# Nanobody variants against a CinA C-terminal domain-containing protein

The target was a CinA C-terminal domain-containing protein from Alphaproteobacteria, possibly represented here by a single domain. The modelled site comprised a helical face and an adjoining β-strand.

Target sequence: MRSSSEPYAELAASTIKDRLGADWGLAETGAAGPSGNRYGDAAGHTCIAINGRYNRVFTLETNSDSREENMWQFASETLTLFKKVLSEAN

Starting nanobody (VHH) sequence: EVQLVESGGGVVQPGGSLRLSCAASGFTVSDYNMYWYRQAAGIERELIAAILDDGDTKYVDSVKGRFTISRDNSENTMYLQMNSLRAEDTGLYYCARYTYTQSGNSYTLRAIWGQGTLVTVSS

The two are predicted to dock like this:
Amino acid sequence: MRSSSEPYAELAASTIKDRLGADWGLAETGAAGPSGNRYGDAAGHTCIAINGRYNRVFTLETNSDSREENMWQFASETLTLFKKVLSEAN
Amino acid sequence: EVQLVESGGGVVQPGGSLRLSCAASGFTVSDYNMYWYRQAAGIERELIAAILDDGDTKYVDSVKGRFTISRDNSENTMYLQMNSLRAEDTGLYYCARYTYTQSGNSYTLRAIWGQGTLVTVSS
Repeated sequence: MRSSSEPYAELAASTIKDRLGADWGLAETGAAGPSGNRYGDAAGHTCIAINGRYNRVFTLETNSDSREENMWQFASETLTLFKKVLSEAN
Repeated sequence: EVQLVESGGGVVQPGGSLRLSCAASGFTVSDYNMYWYRQAAGIERELIAAILDDGDTKYVDSVKGRFTISRDNSENTMYLQMNSLRAEDTGLYYCARYTYTQSGNSYTLRAIWGQGTLVTVSS
């Protein structure tokens, strides 16, 4: 199973949830840049998984090779998606 | 449907000011991270400012101290106040947010954009 993929993100989210005994797990894995990764993904690619009462997995493509921009956007969009999934749960 | 419409662009002298508007429909602006991008001729769009759903703001160094992003939830509109404009600020300005759609068995986040509003800084 390669990193920077939806299955990898799902496994990571499930694993951290179980290890911490938490209600939710969250993981993000991708390529901030400036180059892509060894799997052929361009910079600006990430996968985000949320595991808990609901399981959701997302792919984000920023279409940017700016590492600073991508790291900031990956984090911001990941947290926003997590807040939305939590709101849907209750 | 989700739509973004930018306005407020124009021609202004160096040192001048403009206020851009991003009118949103189909969603509430305060529920999402919202972004301003600009595109000068012959280069890629670049992120310049963001306002997060919690109201926190971020700016790239080239506009910090000169540009202010804000929103008015009663008008469902995001703004970009641009002061101390320089020739290098010339370009097409877009507002954006990410949306997600189902792509096969998973979800894909993609930016949606307005049509842009042109800012020209020249004497």

All structures, and every gain, loss or absence of change in binding, were estimated by computation rather than measured. Each design was made from, and compared with, the best design so far, termed the baseline. Edits always refer to the binder, and numbering runs sequentially along each chain instead of following an antibody scheme.

## CDR3 at the strand, CDR1 and CDR2 at the helix

Design 1, p.Leu109Val, left predicted affinity essentially unchanged. In CDR3, Leu109 lay against target Phe58, Leu60 and Leu81 and shared a backbone hydrogen bond with target Thr59. The shorter valine exchanged the Leu81 contact for one with Thr59 and extended the backbone pairing to target Glu61, while binder Asp31 lost its backbone bond to target Lys84. These changes may have cancelled out, and the starting design remained the baseline.

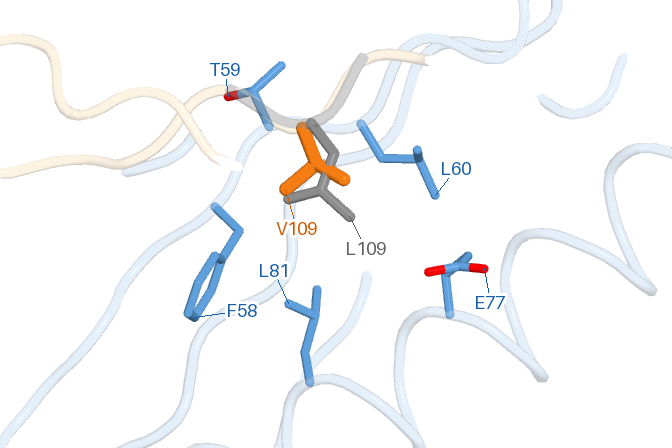
Edit p.Leu109Val beside target Phe58, Thr59, Leu60 and Leu81, with the old side chain in gray, the new one in orange and target residues in blue. Dashes in these pictures mark polar contacts in a single prediction; the description keeps to bonds found in a majority of the models.

Design 2, p.Leu52Thr, was predicted to bind more tightly and became the baseline. Both side chains at this CDR2 position rested against target Trp72. Elsewhere, binder Asp54 gained a salt bridge with target Lys83, binder Asn33 settled against target Glu77, and binder Glu44 no longer lay near the like-charged target Asp65. The smaller threonine may have let the surrounding surface seat more favorably.

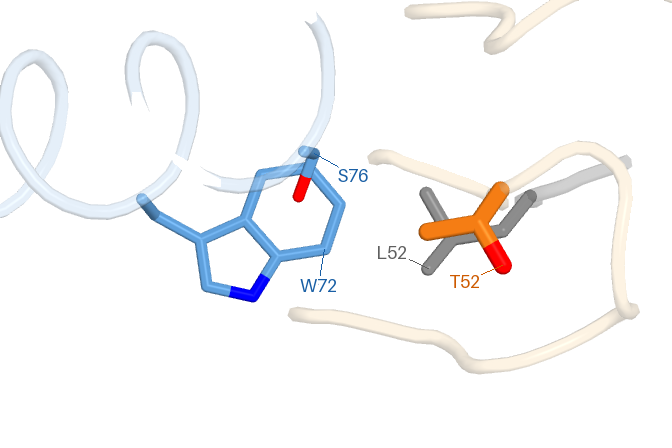
Edit p.Leu52Thr with target Trp72 and Ser76.

With design 3, p.Thr99Gly + p.Leu109Val, predicted affinity rose, and both edits were carried forward. Position 99 in CDR3 made no persistent target contact as either residue. Val109 again extended the backbone pairing to target Glu61, which binder Arg110 now also contacted. Because valine alone had been neutral, glycine may have helped the loop adjust, although it was never tested separately and the baseline had changed since design 1.

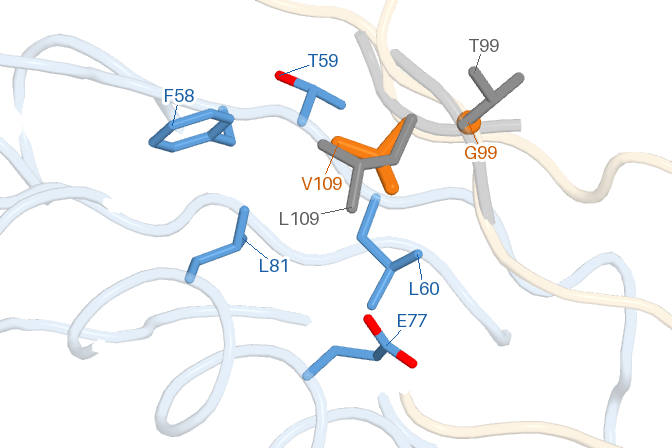
Edits p.Thr99Gly + p.Leu109Val with target Phe58, Thr59, Leu60, Glu77 and Leu81.

Design 4, p.Asn33Ser + p.Ser106Leu, was predicted to bind much more weakly and was set aside. In CDR1, Asn33 had hydrogen-bonded to target Glu77, Thr80 and the backbone of Ser76, whereas the shorter serine only grazed them. In CDR3, Leu106 still contacted target Glu6 and Val57 but lacked serine's hydrogen bond to Glu6. Binder Asp31, Val109 and Arg110 also lost contacts, and a new bond from binder Tyr100 to target Glu77 evidently did not compensate. Either edit could have contributed.

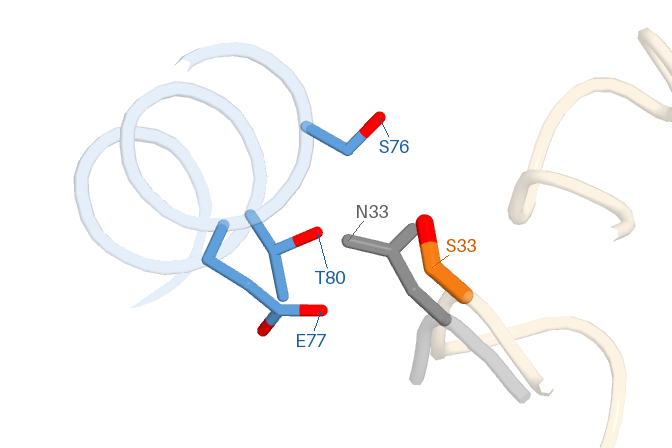
Edit p.Asn33Ser with target Ser76, Glu77 and Thr80.

For design 5, p.Asp53Gly, predicted binding was about the same, and the baseline was retained. Glycine removed the salt bridge from this CDR2 position to target Lys83, and binder Arg110 lost contact with target Glu61. The bridge appeared dispensable, perhaps because binder Asp54 still paired with the same lysine.

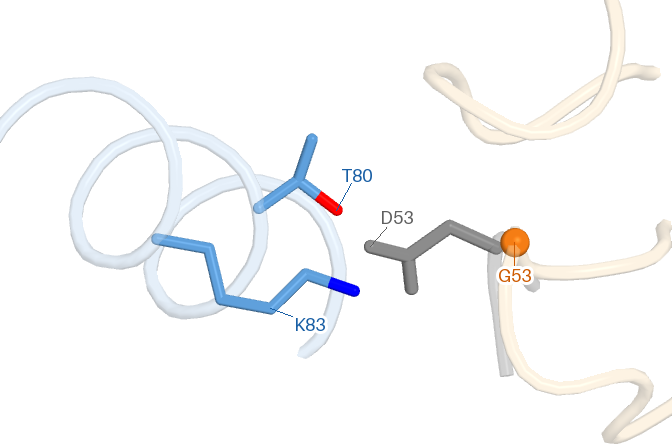
Edit p.Asp53Gly with target Thr80 and Lys83.

## The junction of strand and helix

Predicted affinity fell with design 6, p.Tyr98Phe + p.Val109Leu, and neither edit was kept. In CDR3, Phe98 preserved the contacts with target Leu60, Gln73 and Glu77 and added Thr62, but it had no hydroxyl to hydrogen-bond to Gln73. Leu109 reached target Leu81 again while retaining the backbone pairing. Since leucine and valine had been comparable in design 1, the missing hydroxyl was the likelier cause, though it was not isolated.

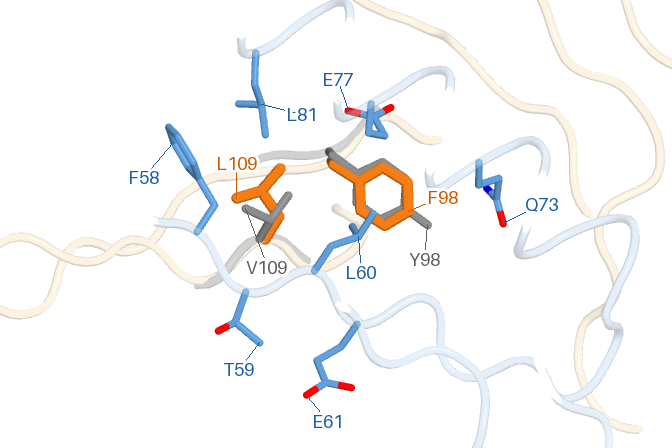
Edits p.Tyr98Phe + p.Val109Leu with target Phe58, Leu60, Gln73, Glu77 and Leu81.

Design 7, p.Asp31Ile + p.Val109Ile, had similar predicted affinity to the baseline and did not replace it. Position 31 in CDR1 bonded to target Lys84 through its backbone, which isoleucine could do as well as aspartate. Ile109, β-branched like valine, reproduced the contacts with target Phe58, Thr59 and Leu60 and the backbone pairing. Binder Arg110 lost contact with target Glu61 at no apparent cost.

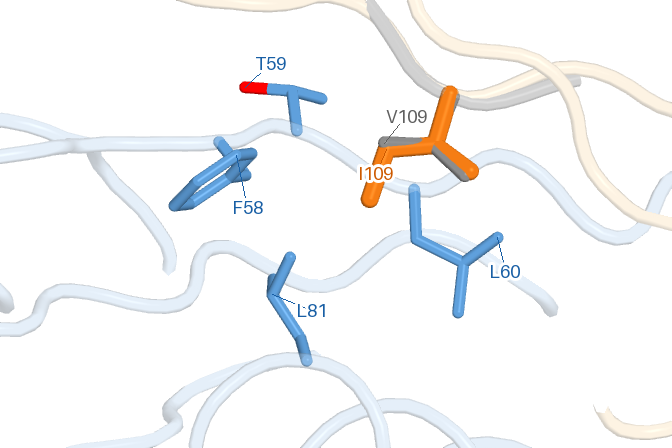
Edit p.Val109Ile with target Phe58, Thr59, Leu60 and Leu81.

In design 8, p.Val109His, predicted binding was far weaker, so valine stayed. Histidine lay against target Phe58, Leu60 and Leu81 and kept the backbone bond to target Thr59, but not that to Glu61. Leucine had shown the same pattern without penalty in the starting design, so the contacts alone did not explain the drop. A plausible inference was that burying a polar ring among hydrophobic side chains was costly.

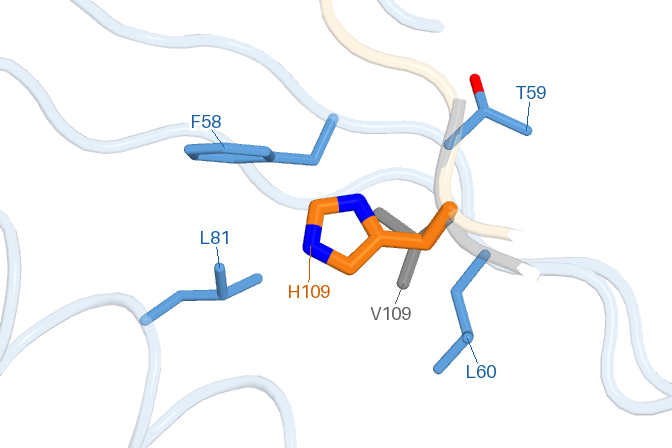
Edit p.Val109His with target Phe58, Thr59, Leu60 and Leu81.

Design 9, p.Asn33Met + p.Tyr35Leu, had lower predicted affinity and was not adopted. Met33 contacted target Trp72, Ser76 and Glu77 but formed none of asparagine's hydrogen bonds. Also in CDR1, Tyr35 had rested on target Gln73 and bonded to Glu77, whereas leucine scarcely reached Gln73. The bond from binder Tyr37 to Gln73 disappeared too. Despite some new contacts elsewhere, this hydrophobic pair seemed a poor match for the polar patch on the helix.

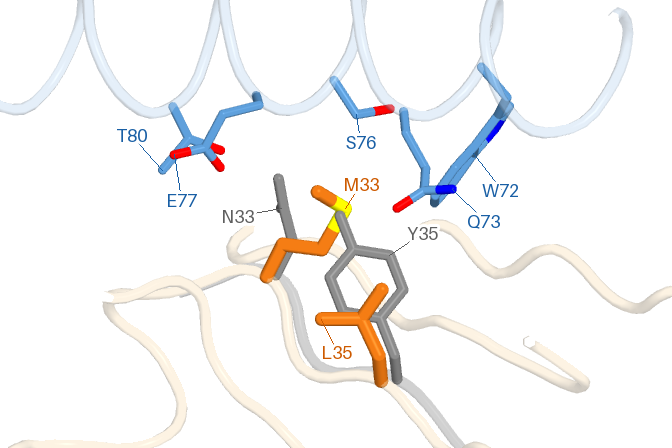
Edits p.Asn33Met + p.Tyr35Leu with target Trp72, Gln73, Ser76, Glu77 and Thr80.

## Along the CDR3 loop

Design 10, p.Asn105Pro, made no appreciable difference to predicted binding, and the baseline stood. Both residues only brushed target Val57. Proline restricts the backbone and removes its amide hydrogen, so the result suggested that this peripheral position tolerated such constraints.

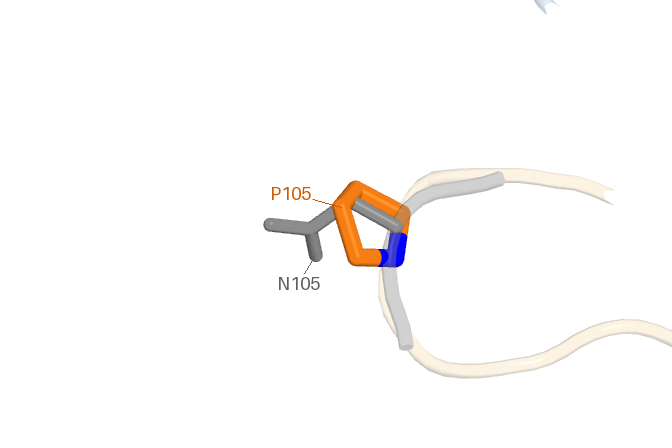
Edit p.Asn105Pro, with no target residue near enough to be drawn.

Design 11, p.Tyr98Arg, was predicted to bind more weakly, and tyrosine was retained. Arginine kept a hydrogen bond to target Gln73 and added a salt bridge with target Glu77, while binder Asn105 and Tyr107 gained hydrogen bonds. However, the ring's contact with Gln73 was lost, as were the bond from binder Tyr37 to Gln73 and the contacts of binder Val109 and Arg110 with target Glu61. A complementary charge apparently could not offset the disturbance around it.

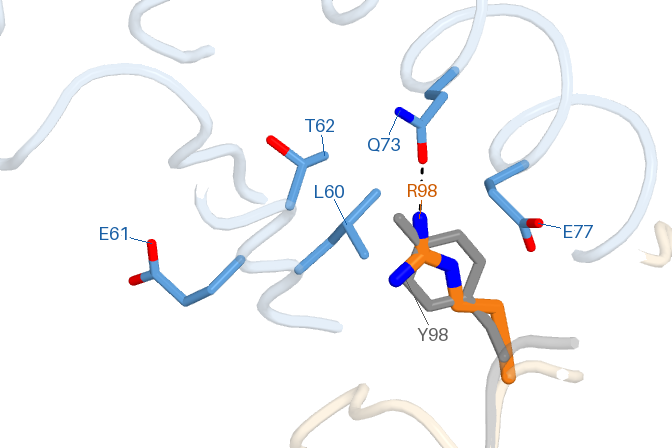
Edit p.Tyr98Arg with target Leu60, Glu61, Thr62, Gln73 and Glu77.

Predicted binding was stronger for design 12, p.Ser103Arg + p.Ala111Leu, which became the baseline. Neither serine nor arginine at position 103 engaged the target persistently, and Leu111 made only a glancing contact with target Thr62, where alanine had made no lasting one. The contacts therefore did not explain the gain. Long-range attraction to the acidic site or better support of the loop was possible, but neither edit could be credited individually.

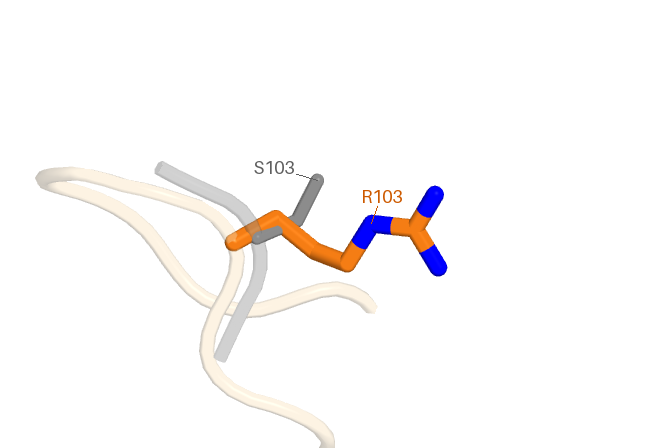
Edit p.Ser103Arg, with no target residue close enough to be shown.

With design 13, p.Ser106Tyr + p.Val109Leu, predicted affinity was lower, and the baseline was kept. Tyr106 lay against target Glu6 and Val57 without serine's hydrogen bond to Glu6. Leu109 traded side-chain contact with target Thr59 for Leu81 and preserved the backbone pairing. Loss of the Glu6 bond was a feature shared with design 4, but a second edit complicated the reading in both cases.

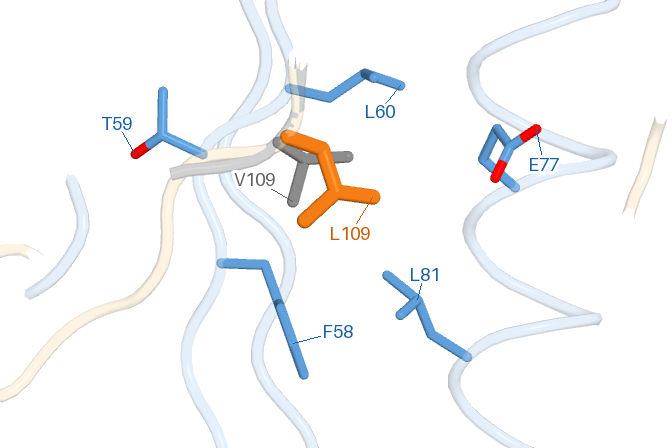
Edit p.Val109Leu with target Phe58, Thr59, Leu60, Glu77 and Leu81.

## The helical face opposite CDR1 and CDR2

Design 14, p.Asp31Ser + p.Ala50Lys, gave weaker predicted binding and was set aside. Ser31 preserved the backbone bond to target Lys84. In CDR2, Lys50 contacted target Trp72, as alanine had, and added a hydrogen bond to target Ser76. However, binder Thr52 lost contact with Trp72, and binder Lys58 lost a salt bridge with target Glu68. The long, charged side chain may have displaced its neighbors, although the edits were not separated.

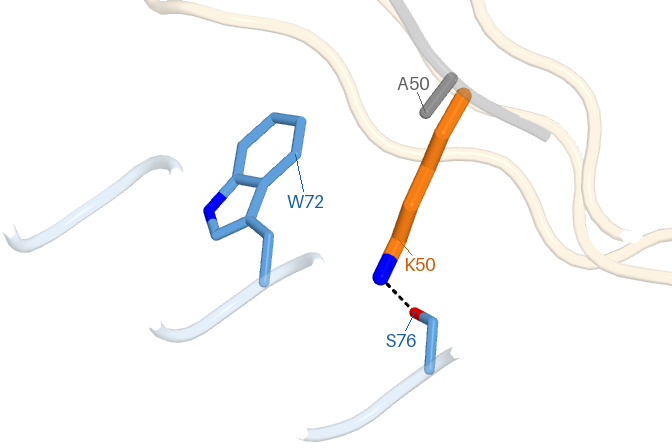
Edit p.Ala50Lys with target Trp72 and Ser76.

In design 15, p.Asp54Glu, predicted affinity held roughly level, and aspartate was retained. Glutamate formed the same salt bridge from CDR2 to target Lys83, suggesting that the flexible lysine could accommodate either length of acidic side chain.

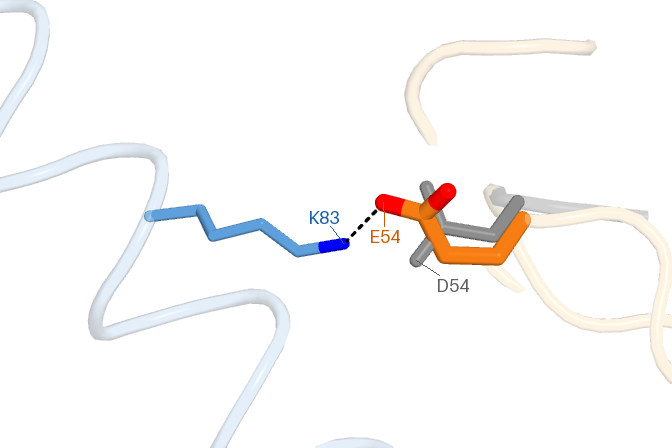
Edit p.Asp54Glu with target Lys83.

For design 16, p.Asn33Gln + p.Tyr35Lys, predicted affinity fell sharply, and the baseline stood. Neither new residue held a stable contact, so the hydrogen bonds from these positions to target Ser76, Glu77 and Thr80 were gone. The nanobody moved on the target, losing the contacts of binder Asp31 and Tyr32 with target Lys84 and of binder Tyr37 with target Gln73. Framework residues Glu44 and Arg45 instead met target Glu69. Polarity alone appeared insufficient here without the matching length and shape.

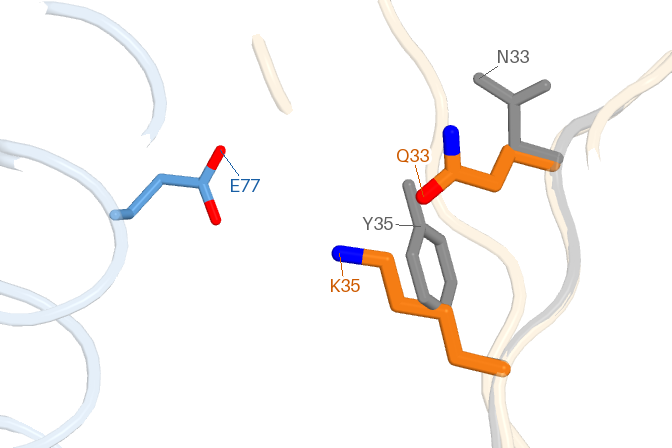
Edits p.Asn33Gln + p.Tyr35Lys with target Glu77, the old binder superimposed on the new pose.

## The interface as a whole

Design 12 was the best overall. It carried p.Leu52Thr + p.Thr99Gly + p.Ser103Arg + p.Leu109Val + p.Ala111Leu and was predicted to bind much more tightly than the starting design, with a confidently modelled interface.

Final sequence: EVQLVESGGGVVQPGGSLRLSCAASGFTVSDYNMYWYRQAAGIERELIAAITDDGDTKYVDSVKGRFTISRDNSENTMYLQMNSLRAEDTGLYYCARYGYTQRGNSYTVRLIWGQGTLVTVSS

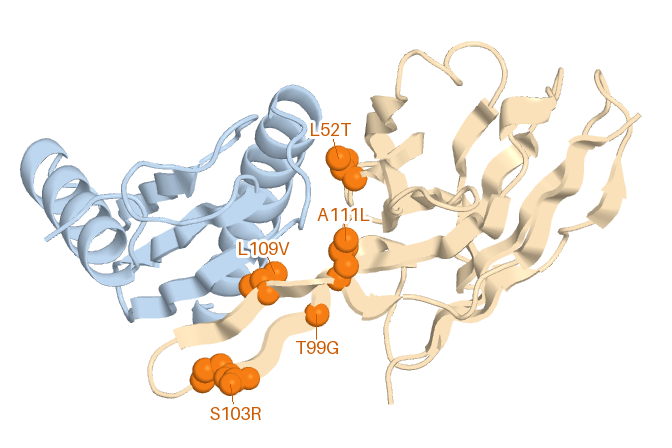
The whole final complex, with the target in pale blue, the binder in pale orange and side chains that differ from the start as orange spheres.

Along the target strand, the predictions favored backbone pairing by binder Tyr107 and Val109, with an aliphatic side chain at position 109 against target Phe58 and Leu60. Valine and isoleucine both served, while leucine was comparable alone but also appeared in two paired edits with lower predicted affinity. Binder Ser106, bonded to target Glu6, seemed worth preserving.

On the helix, they favored closely fitted hydrogen bonding from binder Asn33, Tyr35, Tyr37 and Tyr98 to the patch formed by target Gln73, Ser76, Glu77 and Thr80. Small residues at binder positions 50 and 52 appeared to suit target Trp72, and either acidic residue at position 54 suited target Lys83. Binder positions 31, 53 and 105 tolerated change. Gly99, Arg103 and Leu111 in the binder accompanied gains despite little or no direct contact.

The predictions argued against histidine at binder position 109, arginine at 98 and replacement of the Asn33 and Tyr35 pair. Less directly, they disfavored removing the Tyr98 hydroxyl or adding bulk at positions 50 and 106. A new hydrogen bond or salt bridge did not raise predicted affinity when neighboring contacts were lost with it.